Sequence edits to a minibinder against a DUF3168 domain-containing protein

The target is a DUF3168 domain-containing protein from Hyphomicrobiales.

Target sequence: MAEPSLALQGAILSTIKNHTAAGANVFDKVTPNVFPRIQIGNGQTIPNDATCVDGFDVFFQIDVYSNLDGYPQAKAIAGEIHGLLHKKPLAVSGFNLVDLYLAGAVFTRETDDTISRARIMVEAQLEAL

Starting binder sequence: GLEEVLATVPKSERRRRFVLNNIRESVGPDVSVEVLPGEPPPYEEDAYAILPPEGTDDPPAFVYLRVRKN

Structure prediction before any mutation:
Amino acid sequence: MAEPSLALQGAILSTIKNHTAAGANVFDKVTPNVFPRIQIGNGQTIPNDATCVDGFDVFFQIDVYSNLDGYPQAKAIAGEIHGLLHKKPLAVSGFNLVDLYLAGAVFTRETDDTISRARIMVEAQLEAL
Amino acid sequence: GLEEVLATVPKSERRRRFVLNNIRESVGPDVSVEVLPGEPPPYEEDAYAILPPEGTDDPPAFVYLRVRKN
């Protein structure tokens, strides 16, 4: 049985790369310490109710890191990600993407106040093809 | 508290729980929240959350929360 999170992460990376102020700095593994950057987190996949739909719910985060003063850059990039993904159709290899929903974002200052993080909460519903 | 504020936002229970867990993971397990009338200032020092609009508002309205670790 194919697990959707890898294909979903790939589609999201392709959608975001070079389409925000973070440019090509979009990563899904251990990342260089570059700014600004976008980190696509590992998700959790929960099988949907199999009696109705052979589907999956995937929950994960997309993190934006900025080393500029305050939140403005992280906020701007988070807004760009929202416009690219929220309720948008994406081609996900091997799956039908039923819904892609950005549930919100949490903005925090990291350790010494020099780095801002926007944690974008993402929920997706997919069906296997 | 945070749970009470999130309960007033019309979202499914699972979605509310997802949001609650991420706010706590980001800021801390014990937090105070304040509903803001709009976007916080650009150089806000506190953590904050932006939640997408829900319901049938036109234009849709985001919900903004200031979040402080207790």

All structures and outcomes described here are model predictions, and none has been checked by experiment.

The first candidate, with the binder edits Pro10Phe + Ile50Pro, is predicted to bind far worse than the starting design, which remains the current lead. Originally, Pro10 has no persistent contact, while Ile50 lies in a strand, hydrogen-bonds backbone to backbone with target Ala105 and rests against target Phe107. The candidate cannot be placed reliably on the target, so its contacts offer no explanation.

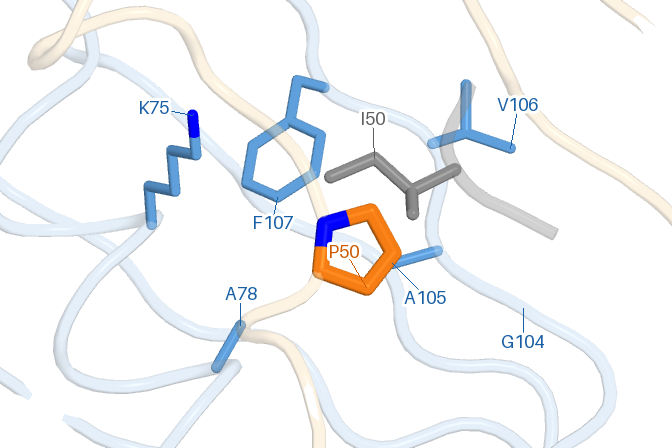
Ile50Pro, overlaid on the earlier design's pose near target Ala105, Val106 and Phe107, with the old side chain gray, the new one orange and target residues blue. In every panel, a dashed line is a polar contact in that particular model; only those that persist from model to model count as bonds in the text.

Phe18Trp + Ser26Asp is predicted to destabilize the complex greatly. Binder Phe18 projects from a helix onto target Phe59, Phe60, Met121 and Val122, and the larger Trp loses Val122. Ser26 touches target Val106 and hydrogen-bonds to target Arg117, whereas Asp only grazes target Thr108. Polar links to target Tyr101, Gln61 and Arg119 also disappear, suggesting that one or both edits unseat the helix.

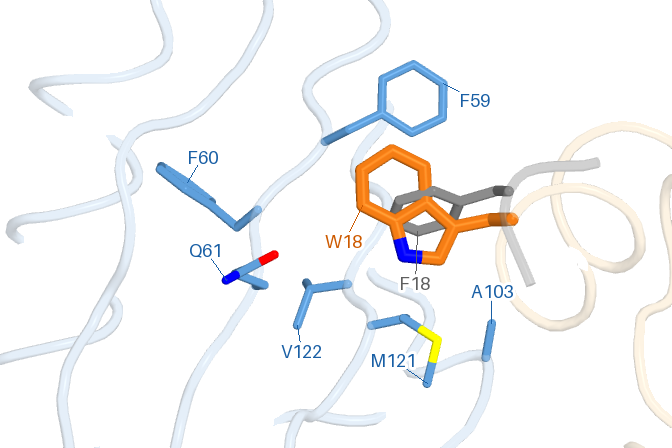
Phe18Trp with target Phe59, Phe60, Met121 and Val122.

Asn22Met + Tyr43His gives a poorer predicted binder. In the helix, Met22 keeps the contact with target Met121 but gives up the hydrogen bond from Asn to target Gln61. In a binder loop, Tyr43 covers target Asp69, Gly70 and Pro72, while the smaller His reaches only Asp69. The salt bridge from binder Glu25 to target Arg119 is also lost. Either edit could be responsible.

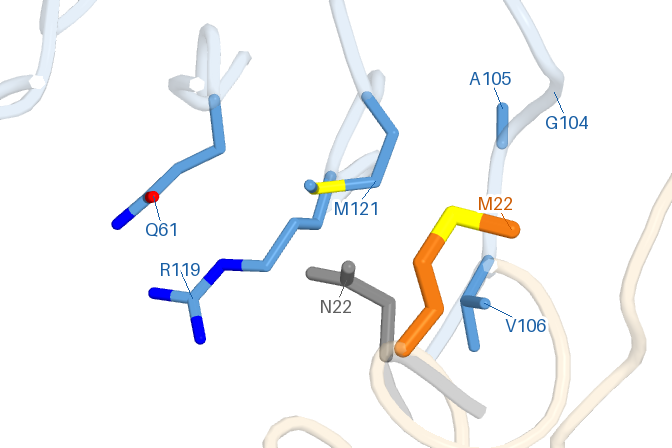
Asn22Met with target Gln61, Arg119 and Met121.

Phe18His + Pro42Phe is expected to hurt severely, and the model finds no dependable binding arrangement. A smaller, polar ring may suit the hydrophobic patch around target Phe59 and Met121 poorly. Removing Pro42 may also loosen the loop where its backbone hydrogen-bonds to target Tyr71.

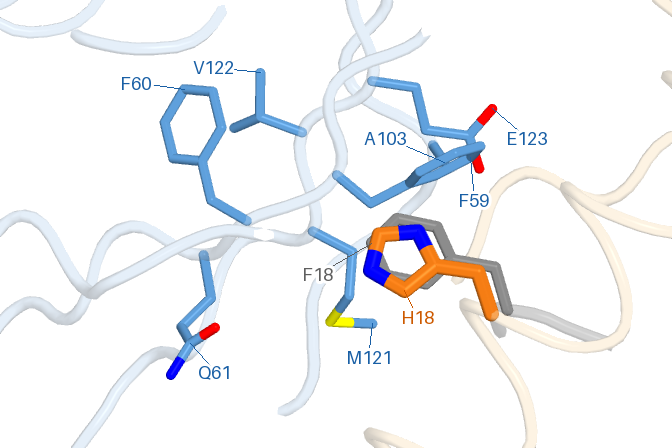
Phe18His with target Phe59, Phe60, Met121 and Val122.

Pro10Phe + Arg14Lys is predicted to bind better and becomes the current lead. Phe10 gives a previously unengaged loop position a contact with target Ala103. In the helix, Lys14 preserves the salt bridge to target Asp57, though not the contact Arg made with target Phe59. Elsewhere, binder Phe62 meets target His82, and binder Lys11 loses its hydrogen bond to target Tyr101. The added nonpolar surface at position 10 is a plausible, though not isolated, source of the gain.

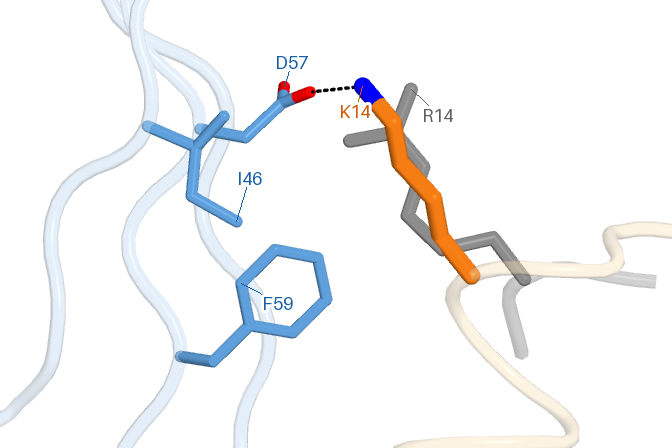
Arg14Lys with target Ile46, Asp57 and Phe59.

With Glu44Asp + Phe62Tyr, predicted binding is essentially unchanged, and neither edit is kept. Glu44 lies against target Tyr71 and makes a backbone hydrogen bond with target Arg109, while the shorter Asp only brushes them. Tyr62 likewise retains little of the contact with target His82. These interactions appear to contribute little.

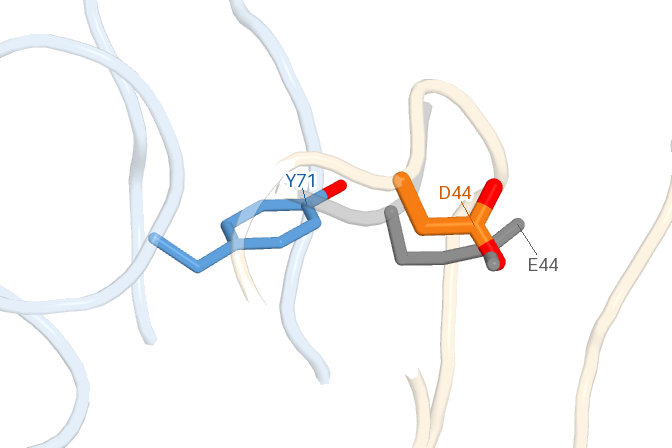
Glu44Asp with target Tyr71.

Phe10Tyr + Thr56Ser is expected neither to help nor to hurt. Tyr10 exchanges the nonpolar contact with target Ala103 for a hydrogen bond to that residue's backbone, apparently an even trade. Binder loop position 56 has no lasting contact as either Thr or Ser.

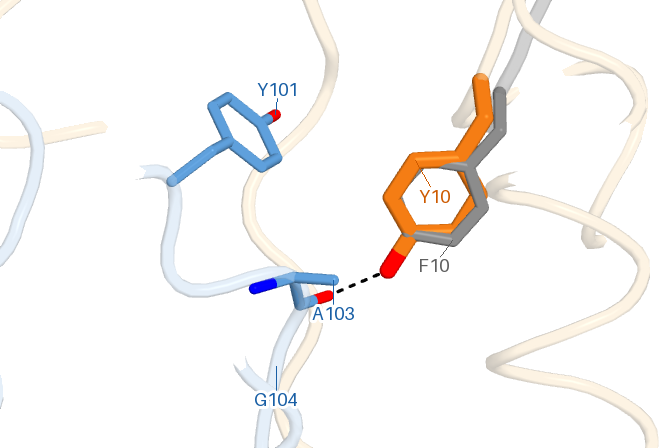
Phe10Tyr with target Tyr101, Ala103 and Gly104.

Glu45Ala + Ala47Leu yields a much poorer predicted binder. Glu45 is only marginally in touch with target Tyr71 and Arg109, and Ala45 just with Tyr71. Leu47 meets target Thr108, as Ala did. Nearby, binder Glu44 leaves target Tyr71, and binder Tyr48 gains a hydrogen bond to target Lys75. The extra bulk or lost charge may reshape the loop, but the contacts do not clearly explain so large a penalty.

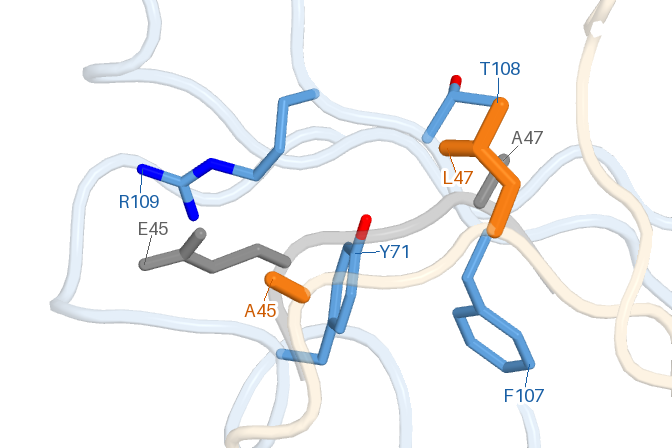
Ala47Leu and Glu45Ala with target Tyr71, Phe107, Thr108 and Arg109.

Tyr48Leu + Thr56Ile leaves the predicted stability about the same. Like Tyr, Leu48 sits against target Tyr71 and Phe107 and keeps the backbone pairing with Phe107, so this strand position does not seem to require an aromatic ring. Ile56 stays clear of the target, and binder Ala47 loses target Thr108 at no evident cost.

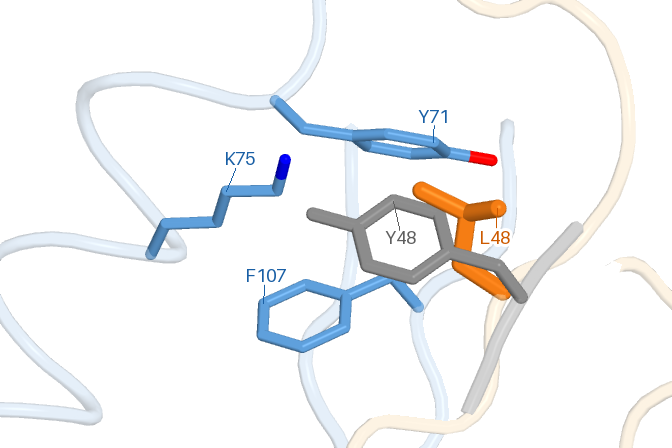
Tyr48Leu with target Tyr71, Lys75 and Phe107.

Ile23Ala + Glu44Tyr is predicted to bind much worse. Ile23, in the helix, only skims target Val106, and Ala does not reach it. Tyr44 still contacts target Tyr71 but lacks the backbone hydrogen bond to target Arg109. Binder Asn22 and Phe62 also lose their partners, target Gln61 and His82. Since Asp44 was tolerated with little contact, weaker support for the helix or a poor fit of the Tyr ring seems likelier than the missing Arg109 bond.

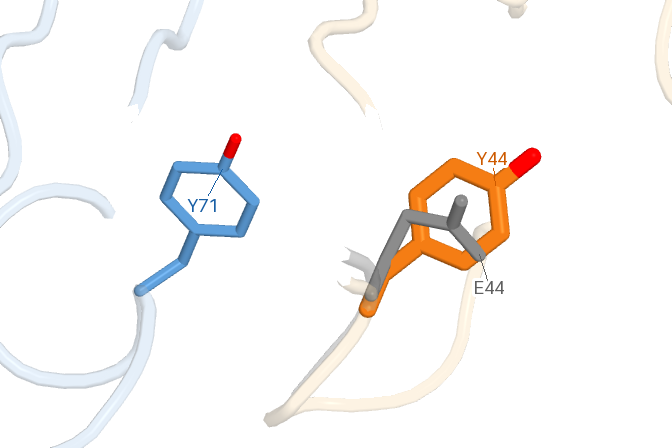
Glu44Tyr with target Tyr71.

Phe18Tyr + Tyr48Phe is predicted to bind about as well as the current lead, which stays in place. Tyr18 keeps target Phe59, Met121 and Val122 and adds hydrogen bonds to target Gln61 and the backbones of Phe60 and Val122. These may merely repay the cost of taking a hydroxyl out of water. Phe48 reproduces the contacts of Tyr with target Tyr71 and Phe107, suggesting that its hydroxyl is dispensable.

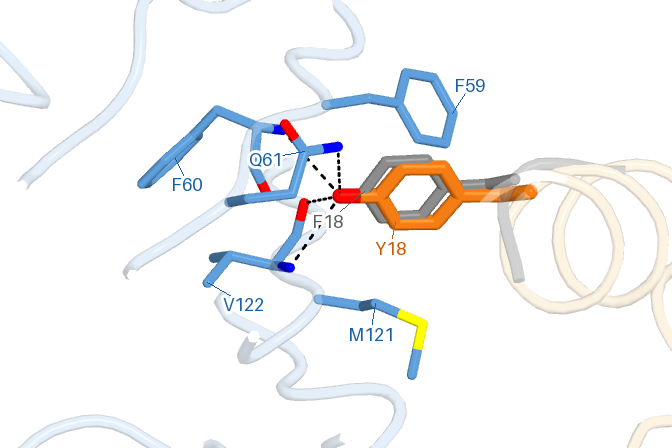
Phe18Tyr with target Phe59, Phe60, Gln61, Met121 and Val122.

Phe10Pro + Ile50Glu is predicted to destabilize the complex severely, leaving no trustworthy binding geometry. Pro10 removes the ring that contacted target Ala103, but the starting design could be placed with Pro there. Suspicion therefore falls more on Glu50, which puts a charge where Ile met the nonpolar ring of target Phe107.

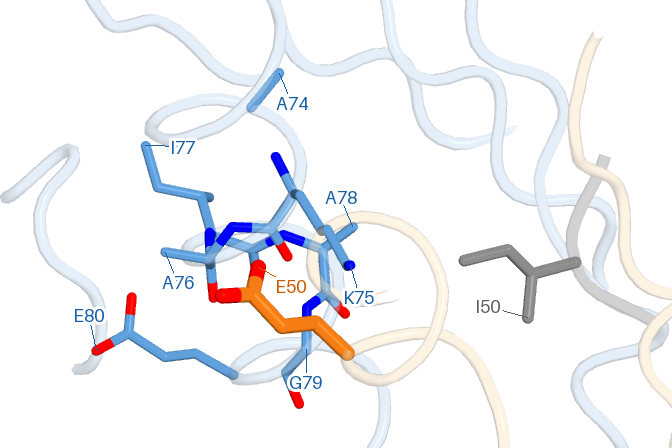
Ile50Glu, overlaid on the earlier design's pose near target Ala74, Lys75 and Ala78.

Lys14Arg + Asn22Val makes little difference to predicted binding. Arg14 holds the salt bridge to target Asp57 and regains target Phe59. Val22 cannot hydrogen-bond to target Gln61 as Asn does, but it fits against Gln61, Arg119 and Met121. A compact nonpolar side chain can apparently substitute for that bond.

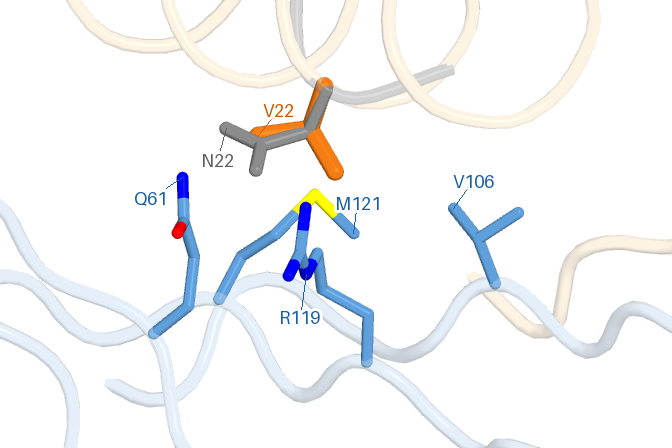
Asn22Val with target Gln61, Val106, Arg119 and Met121.

Arg15Asn + Ser26Ala is expected to hurt substantially. From the helix, Arg15 stretches across target Tyr101 and Ala103 and forms a salt bridge with target Glu123, while the short, neutral Asn hardly reaches this surface. Ala26 has no hydroxyl to bond with target Arg117. Binder Phe10 and Asn22 also lose interactions, and binder Glu45 approaches the like-charged target Asp113. Losing polar anchors at separate points probably shifts the helix, though their individual shares are unknown.

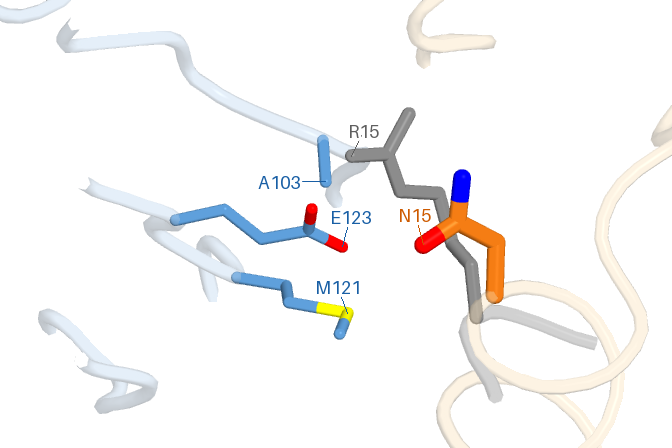
Arg15Asn with target Ala103, Met121 and Glu123, the old binder overlaid on the new pose.

Asp46Leu + Tyr48Ile is a far poorer predicted binder. Asp46 makes a backbone hydrogen bond with target Tyr71, whereas Leu turns to target Thr108. Ile48 leaves target Tyr71 and Phe107 for Val106. The backbone bond with target Phe107 passes to binder Ala47, binder Ala49 pairs with target Ala105, and binder Pro42 and Glu44 release Tyr71. This suggests that the strand slips by one residue and pulls the preceding loop away.

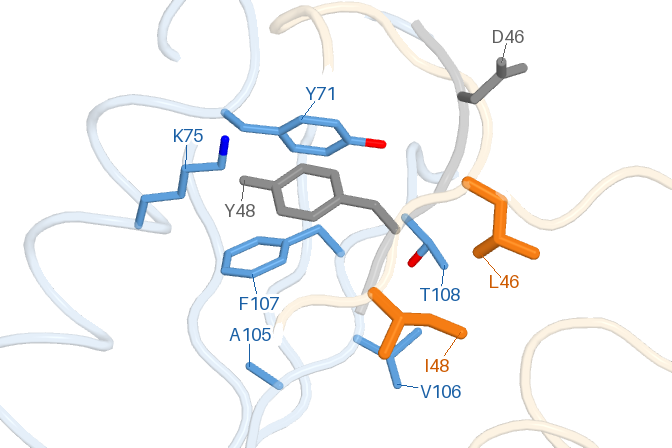
Tyr48Ile and Asp46Leu with target Tyr71, Ala105, Val106, Phe107 and Thr108.

Val19Leu + Val27Asn is predicted to bind far worse. Both positions are helical and keep similar contacts, 19 with target Met121 and 27 faintly with target Val106 and Thr108. The losses occur elsewhere, between binder Asn22, Glu44 and Phe62 and target Gln61, Tyr71 and His82, respectively. Added bulk at 19 or polarity at 27 may displace the helix, but the local contacts do not show how.

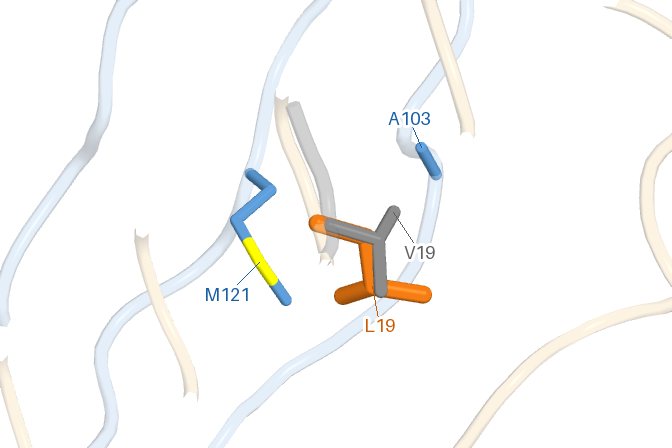
Val19Leu with target Ala103 and Met121.

For Glu25Met + Tyr43Arg, the prediction is no appreciable change. Met25 forfeits the salt bridge to target Arg119, while Arg43 gives up target Gly70 and forms a salt bridge with target Asp69. The changes may offset each other, or both may be minor.

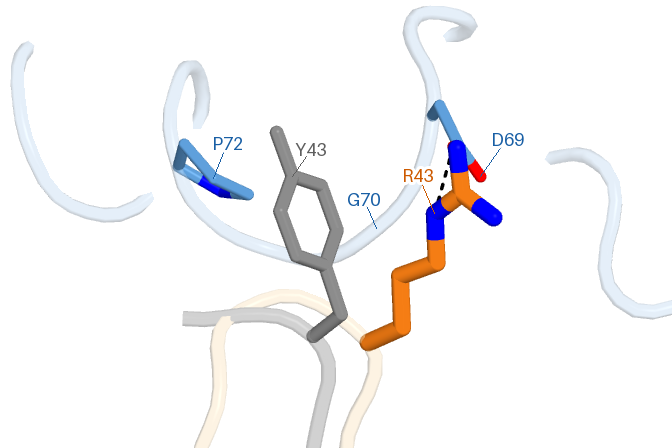
Tyr43Arg with target Asp69, Gly70 and Pro72.

Lys14Arg + Ala61Asp is also expected to have little effect. Arg14 again pairs with target Asp57 and touches target Phe59, and binder loop position 61 stays out of contact as Ala or Asp. Two neutral returns to Arg14 suggest that the earlier gain owed more to Phe10 than to Lys14.

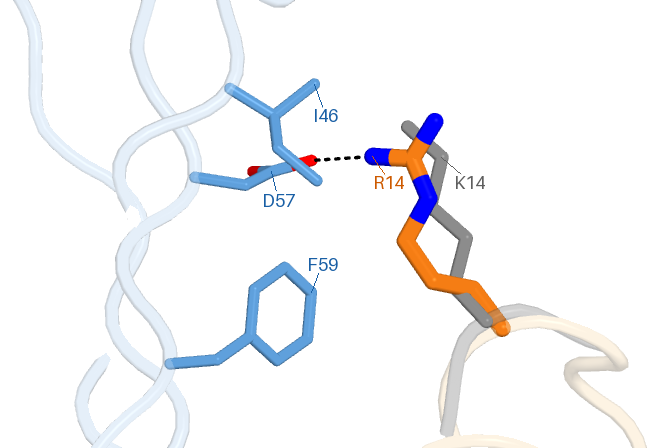
Lys14Arg with target Ile46, Asp57 and Phe59.

Ile50Pro + Pro53Arg is predicted to stabilize the complex and becomes the current lead. Pro50 keeps the backbone hydrogen bond with target Ala105, necessarily through its carbonyl, and its ring lies against both Ala105 and Phe107. Arg53 makes no persistent contact, where Pro skimmed target Tyr101. Binder Glu25 gains a salt bridge to target Arg117, and binder Ala49 and Asp57 reach target Val106 and Lys87, while binder Phe62 leaves target His82. Pro50 also appeared in the unsuccessful first candidate, which had Arg14 and Pro53, so its effect seems to depend on context, and neither edit can be credited alone.

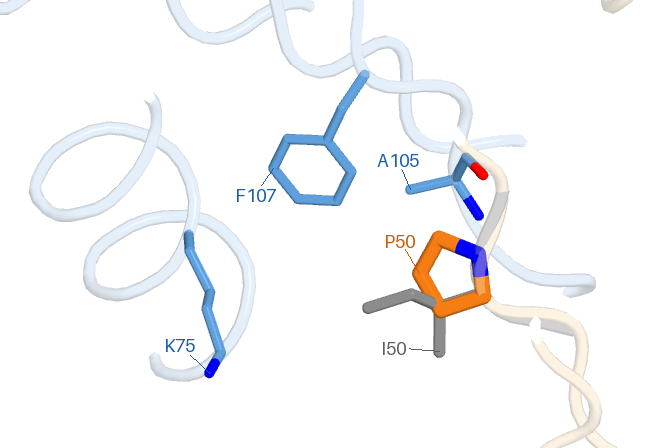
Ile50Pro with target Lys75, Ala105 and Phe107.

The best design overall carries Pro10Phe + Arg14Lys + Ile50Pro + Pro53Arg. It is predicted to bind far better than the starting design, with a confidently modelled interface.

Final binder sequence: GLEEVLATVFKSEKRRRFVLNNIRESVGPDVSVEVLPGEPPPYEEDAYAPLPREGTDDPPAFVYLRVRKN

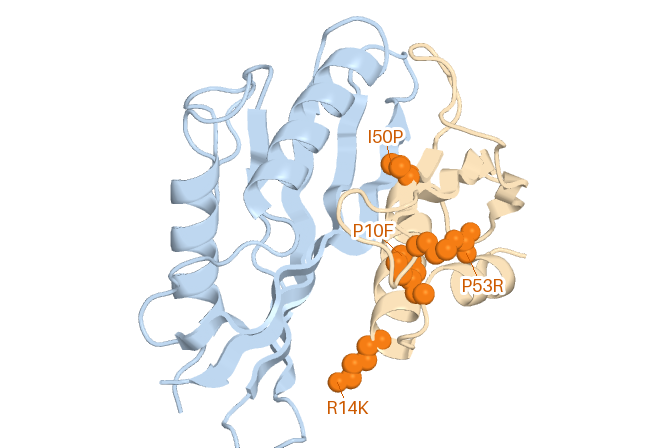
The whole final complex, with the target pale blue, the binder pale orange and side chains that differ from the start as orange spheres.

The predictions favor a binder that lays a helix across the target's strands and pairs a strand of its own with target Ala105 and Phe107. On the helix, they favor Phe or Tyr at 18 against target Phe59 and Met121, Lys or Arg at 14 for target Asp57, and compact Asn or Val at 22 near target Gln61. Arg15 and Ser26, facing target Glu123 and Arg117, are best retained, as is Val19. Just before the helix, Phe or Tyr at 10 suits target Ala103.

On the strand, the predictions favor Tyr, Phe or Leu at 48 against target Tyr71 and Phe107, and a nonpolar residue at 50, either Ile or, alongside Lys14 and Arg53, Pro. The preceding loop does best with Pro42 and Asp46 holding target Tyr71 and a small residue at 47, whereas binder positions 56 and 61 appear permissive. Because edits came in pairs, the warnings are less certain for any single residue, but the predictions disfavor Trp or His at 18, a negative charge at 50, extra bulk at 19, 44 or 47, loss of nonpolar side chains at 23 or 27, and changes that move the strand out of register.